The target was a MmcQ/YjbR family DNA-binding protein from Myxococcota, and the sequence used may represent a single domain of it.

Target sequence: MTDDHLSALLALCEAGKKDKEGWFHLPEGRHLTLYAAFNGASLSVARIADVKRDGELVVARTVKGETYMLAISDLFAGAVEASPAQSRKAGFV

The site lay mainly on the target's β-strands and was addressed by a 93-residue minibinder.

Starting design: MSEEELEAIRRARSPEEAVAVLLKILFKRMSEEEVVRVIREFLESYGVGGGFIIFIRPRRESDDDDDDVVTIEIRMSEETMRAFLRFLREILQ

At the outset, the binder's third helix lay against target Asp54, Leu57 and Val59, while its first strand reached target Phe38, Leu43, Thr67, Tyr68 and Leu70. All structures and effects on binding came from a model's assessment of predicted interfaces, and none was measured. Each trial made one substitution in the best design so far, termed the reference.

## Trial 1: I56V

Binder Ile56, in the first strand, only grazed target Glu66, Thr67 and Tyr68. Shortening it to valine left predicted binding essentially unchanged, and the starting design remained the reference. Val56 formed a main-chain hydrogen bond with target Thr67, but helical contacts with target Leu57, Met69 and Ala71 were lost, perhaps offsetting it.

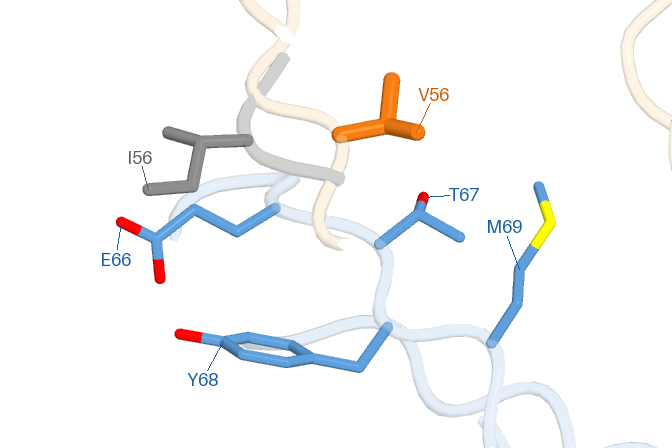
I56V beside target Glu66, Thr67, Tyr68 and Met69, with the old side chain gray, the new one orange and target residues blue. These views use one predicted model apiece and draw its polar contacts as dashes; a bond that most other predictions lack is treated as absent in the text.

## Trial 2: G49H

Histidine replaced binder Gly49, a loop residue preceding the first strand and in marginal contact with target Ser73. The variant was predicted to bind about as well and was not kept. His49 found no consistent partner on the target, so the ring apparently added little.

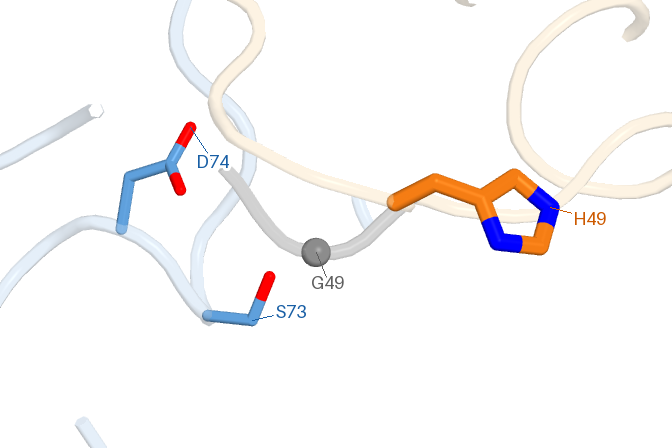
G49H with target Ser73 and Asp74.

## Trial 3: G49K

The same glycine, at the fringe of target Ser73, was changed to lysine. Predicted binding was stronger, and this design became the reference. Lys49 made a backbone hydrogen bond to Ser73, binder Phe52 gained target Leu57 and Ala71, and binder Ile53 reached target Phe38, although some helical contacts disappeared. With no salt bridge from the lysine, the benefit may have come from a resettling of the loop and strand that histidine had not produced.

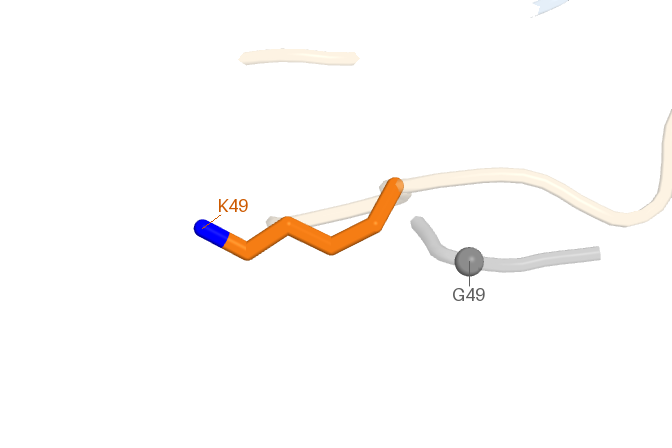
G49K, with the old binder laid onto the new pose and no target residue close enough to be drawn.

## Trial 4: I56Q

In the new reference, binder Ile56 shared a main-chain hydrogen bond with target Thr67. Glutamine here caused a large predicted loss and was discarded. The binder adopted a different pose, with Gln56 only brushing target Leu12 and Val80. A flexible, polar side chain probably supported the strand pairing less well than isoleucine or valine.

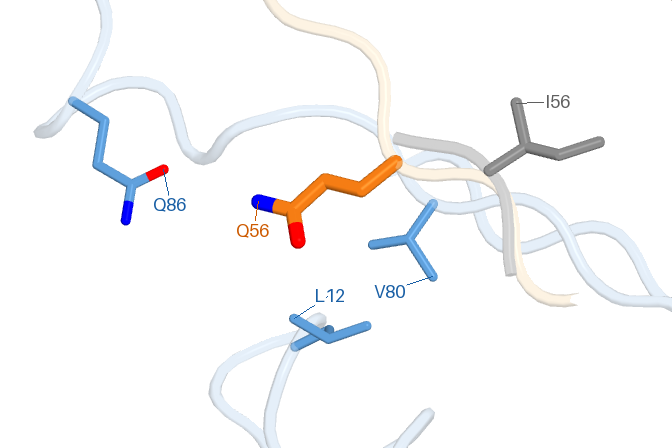
I56Q with target Leu12, Val80 and Gln86, the old binder laid onto the new pose.

## Trial 5: I56L

Binder Ile56, paired with target Thr67, was next replaced by its isomer leucine. The variant was predicted to bind worse, so isoleucine stayed. Leu56 kept the pairing and rested against Thr67, but amid gains and losses elsewhere, the hydrogen bonds from binder Glu32 to Thr67 and from binder Lys49 to target Ser73 vanished. Hydrophobicity alone thus seemed insufficient. Isoleucine and valine branch at the β-carbon, which favors an extended backbone, whereas leucine and glutamine do not.

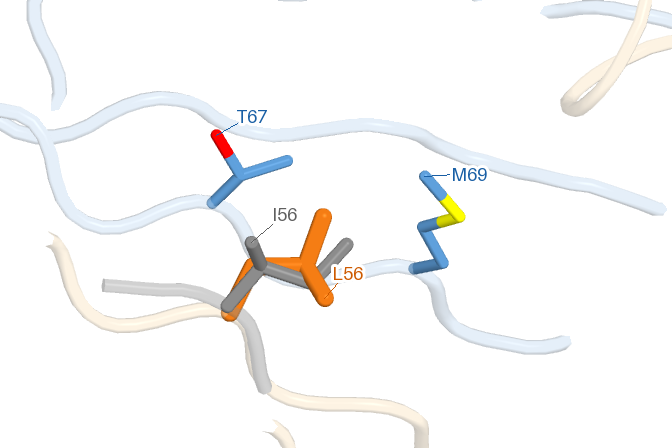
I56L with target Thr67 and Met69.

## Trial 6: R40D

Binder Arg40, in the third helix, lay against target Asp54 and Leu57 and formed a salt bridge with Asp54. With aspartate in its place, predicted binding was far weaker, and the substitution was rejected. The pose shifted, bringing Asp40 against target Phe76 and removing contacts with target Met69, Ala71 and Ser73. Repulsion between the new carboxylate and Asp54 was a likely cause.

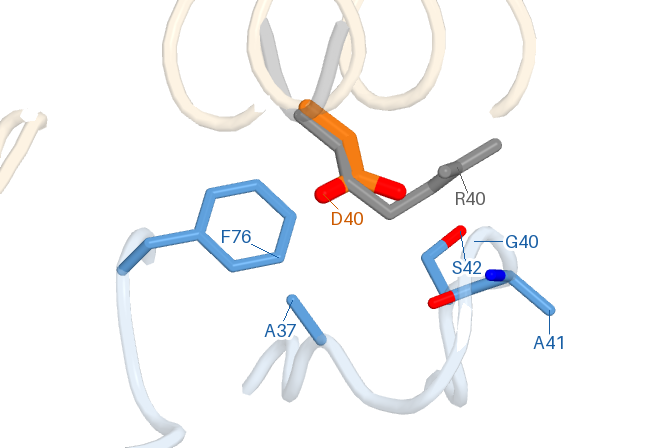
R40D with target Ala37, Gly40, Ala41, Ser42 and Phe76, the old binder laid onto the new pose.

## Trial 7: F52H

Histidine was substituted for binder Phe52, a first-strand residue nestled against target Leu57, Met69, Leu70 and Ala71. A large predicted loss followed, and the reference stood. The binder could no longer be placed with confidence. The smaller, more polar imidazole was presumably a poor match for this nonpolar patch.

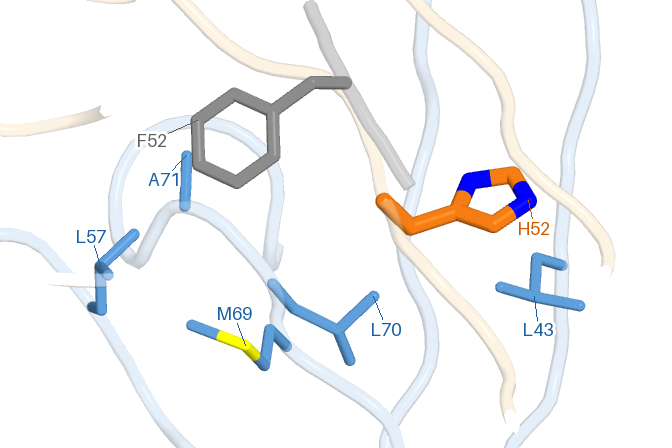
F52H with target Leu43, Leu57, Met69, Leu70 and Ala71.

## Trial 8: F55I

Binder Phe55, further along the strand, contacted target Glu66 and Tyr68. Isoleucine gave a predicted gain and joined Lys49 in the reference. Ile55 retained Tyr68 but not Glu66, which now formed a salt bridge with binder Arg57, while binder Arg75 came against target Phe38. The smaller, β-branched residue may have both suited the strand and left room for the charge pair.

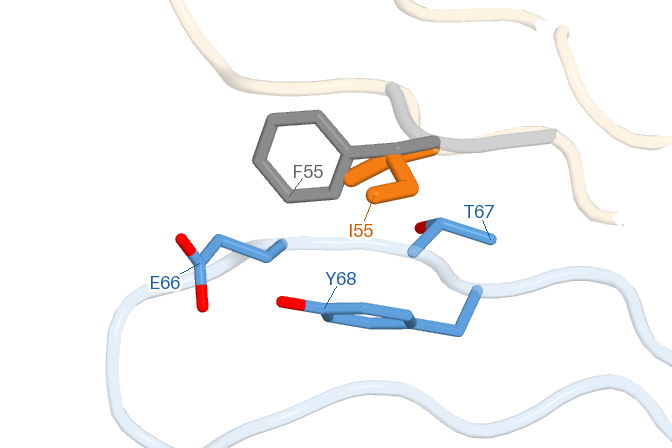
F55I with target Glu66, Thr67 and Tyr68.

## Trial 9: F52S

Binder Phe52, then touching target Leu57, Leu70 and Ala71, was changed to serine. This variant was predicted to bind much worse and was dropped. Ser52 had only a glancing contact with target Asp74, suggesting that a small polar group could not replace the ring's hydrophobic surface.

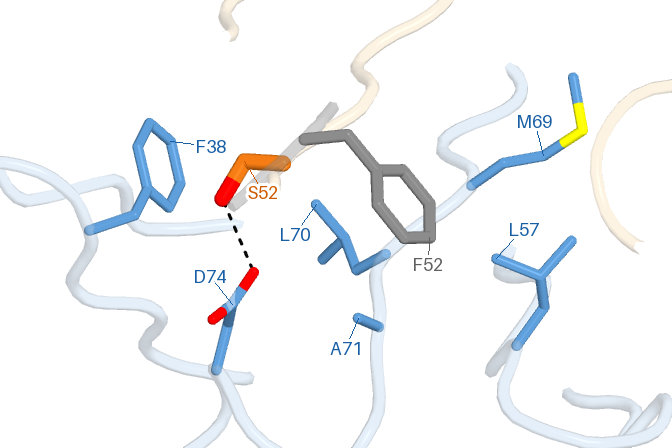
F52S with target Phe38, Leu57, Met69, Leu70, Ala71 and Asp74.

## Trial 10: L43M

The binder's Leu43, in the third helix, made only faint contact with target Leu57. Methionine strengthened predicted binding and was carried forward. Met43 lay against target Glu56, Leu57 and Ala71, probably because its longer, unbranched chain could reach further. Backbone hydrogen bonds also appeared from binder Gly50 to target Ser73 and from binder Phe52 to Ala71, although Phe52 left Leu57 and some other contacts lapsed.

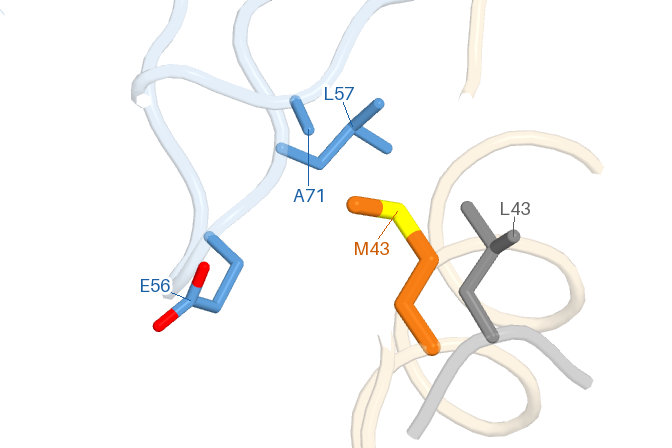
L43M with target Glu56, Leu57 and Ala71.

## Trial 11: S77E

Glutamate replaced binder Ser77, a loop residue that skimmed target Phe38. Predicted binding hardly moved, and serine was retained. Glu77 was equally peripheral, and its charge appeared to find no partner on the target.

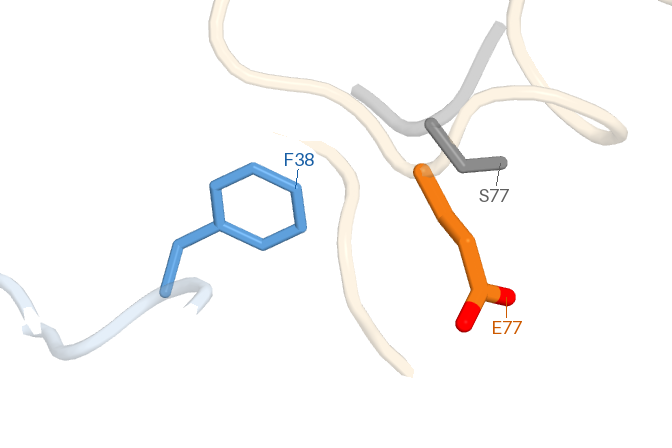
S77E with target Phe38.

## Trial 12: I56V

Valine was tried again at binder Ile56, which now contacted target Thr67 and Met69 in addition to its main-chain bond with Thr67. There was no clear predicted gain or loss, and the reference was unchanged. Val56 gave up the packing but kept the bond, consistent with β-branching mattering more than an extra carbon.

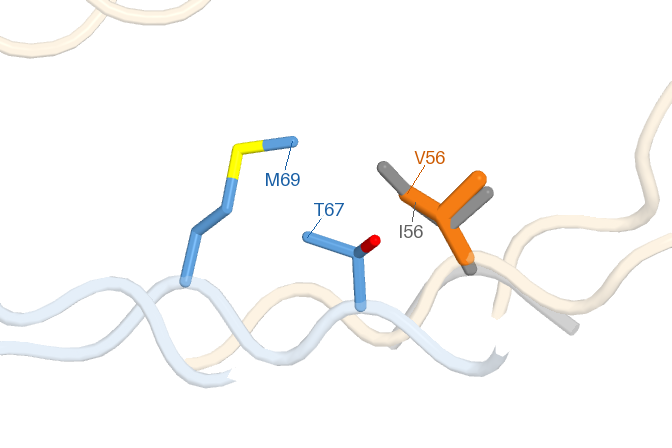
I56V with target Thr67 and Met69.

## Trial 13: M81A

Binder Met81, in the fourth helix, had no persistent contact with the target. Trimmed to alanine, the design was predicted to bind similarly and was not adopted. Ala81 likewise made no lasting contact, so the position seemed to lie outside the interface.

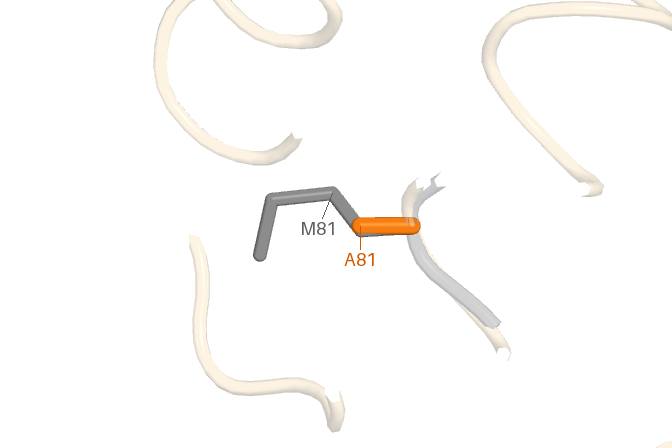
M81A, with no target residue close enough to be drawn.

## Trial 14: R40Y

Binder Arg40, still touching target Leu57 and salt-bridged to target Asp54, was changed to tyrosine. Predicted binding stayed level, and arginine remained. Tyr40 lay against Asp54 without a salt bridge. Positive charge therefore appeared dispensable, and the earlier result with aspartate more likely reflected its negative charge or short reach.

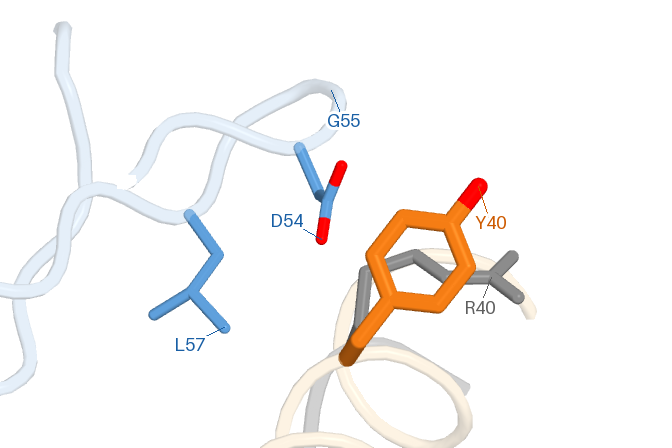
R40Y with target Asp54, Gly55 and Leu57.

## Trial 15: G51R

Arginine was introduced at binder Gly51, a loop residue with a backbone hydrogen bond to target Asp74. This made little difference to predicted binding and was not carried forward. Arg51 preserved that bond, touched target Phe38 and hydrogen-bonded to target Asn39, while binder Arg40 lost target Leu57. Why the added contacts brought no benefit was unclear.

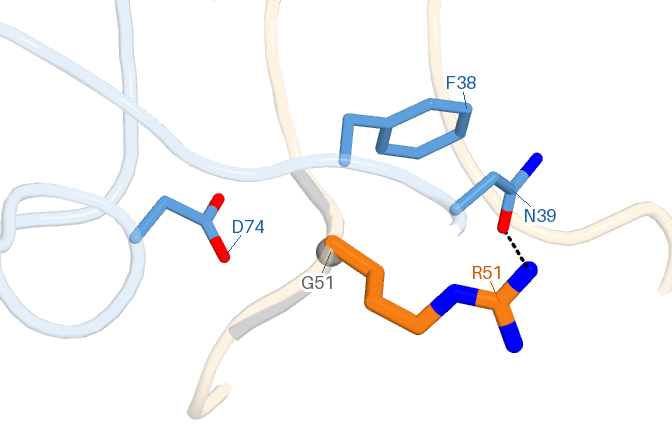
G51R with target Phe38, Asn39 and Asp74.

## Trial 16: G50A

The neighboring binder Gly50, whose backbone hydrogen-bonded to target Ser73, was replaced by alanine. The variant was predicted to bind comparably, leaving the reference in place. Ala50 lost the bond and only lightly met target Ala71, Ser73 and Asp74, which suggested that this bond contributed little by itself.

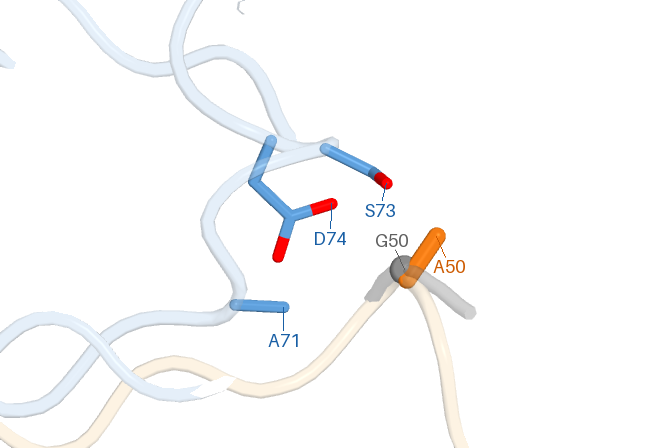
G50A with target Ala71, Ser73 and Asp74.

## Trial 17: F52Y

Tyrosine replaced binder Phe52, whose backbone now hydrogen-bonded to target Ala71 and Asp74. Predicted binding was much weaker, and phenylalanine was kept. No reliable placement of the binder emerged. Backbone bonds alone could not explain such sensitivity to a hydroxyl, but histidine, serine and tyrosine all added polarity, so the position may require a wholly nonpolar side chain.

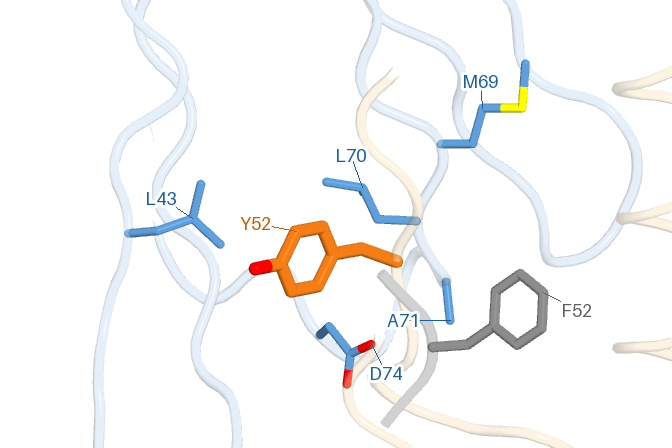
F52Y with target Leu43, Met69, Leu70, Ala71 and Asp74, the variant laid onto the earlier design's pose.

## The resulting design

The best design overall was that of trial 10, combining G49K, F55I and L43M. It was predicted to bind far better than the starting design, with a confidently modelled interface.

Final design: MSEEELEAIRRARSPEEAVAVLLKILFKRMSEEEVVRVIREFMESYGVKGGFIIIIRPRRESDDDDDDVVTIEIRMSEETMRAFLRFLREILQ

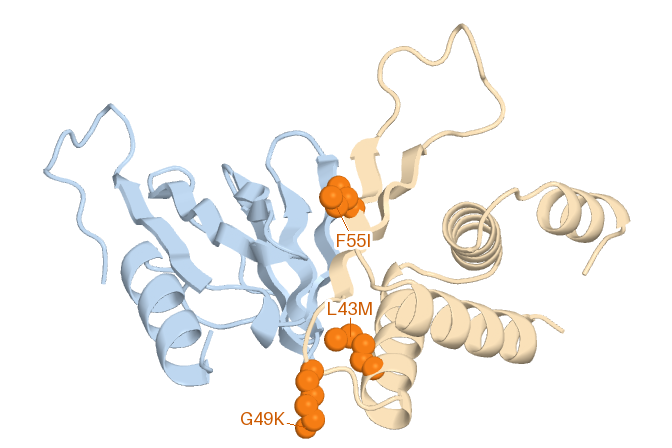
The final complex, with the target pale blue, the binder pale orange and the side chains that differ from the start as orange spheres.

The predictions favored a binder strand paired with the target backbone at Thr67, Met69 and Ala71, through binder positions 56, 54 and 52. Phenylalanine was preferred at 52, isoleucine at 55, and a β-branched hydrophobic residue at 56. Lysine was favored at 49, in the loop meeting target Ser73 and Asp74. On the binder helix, methionine at 43 suited target Leu57 and Ala71, and a large residue at 40, arginine or tyrosine, suited target Asp54. Salt bridges from binder Glu32, Glu33 and Arg57 to target Arg61, Lys52 and Glu66, respectively, were present but not tested directly. Binder positions 50, 51, 77 and 81 tolerated the substitutions tried without benefit. The predictions argued against polar side chains at 52, leucine or glutamine at 56, and aspartate at 40, facing the target's Asp54.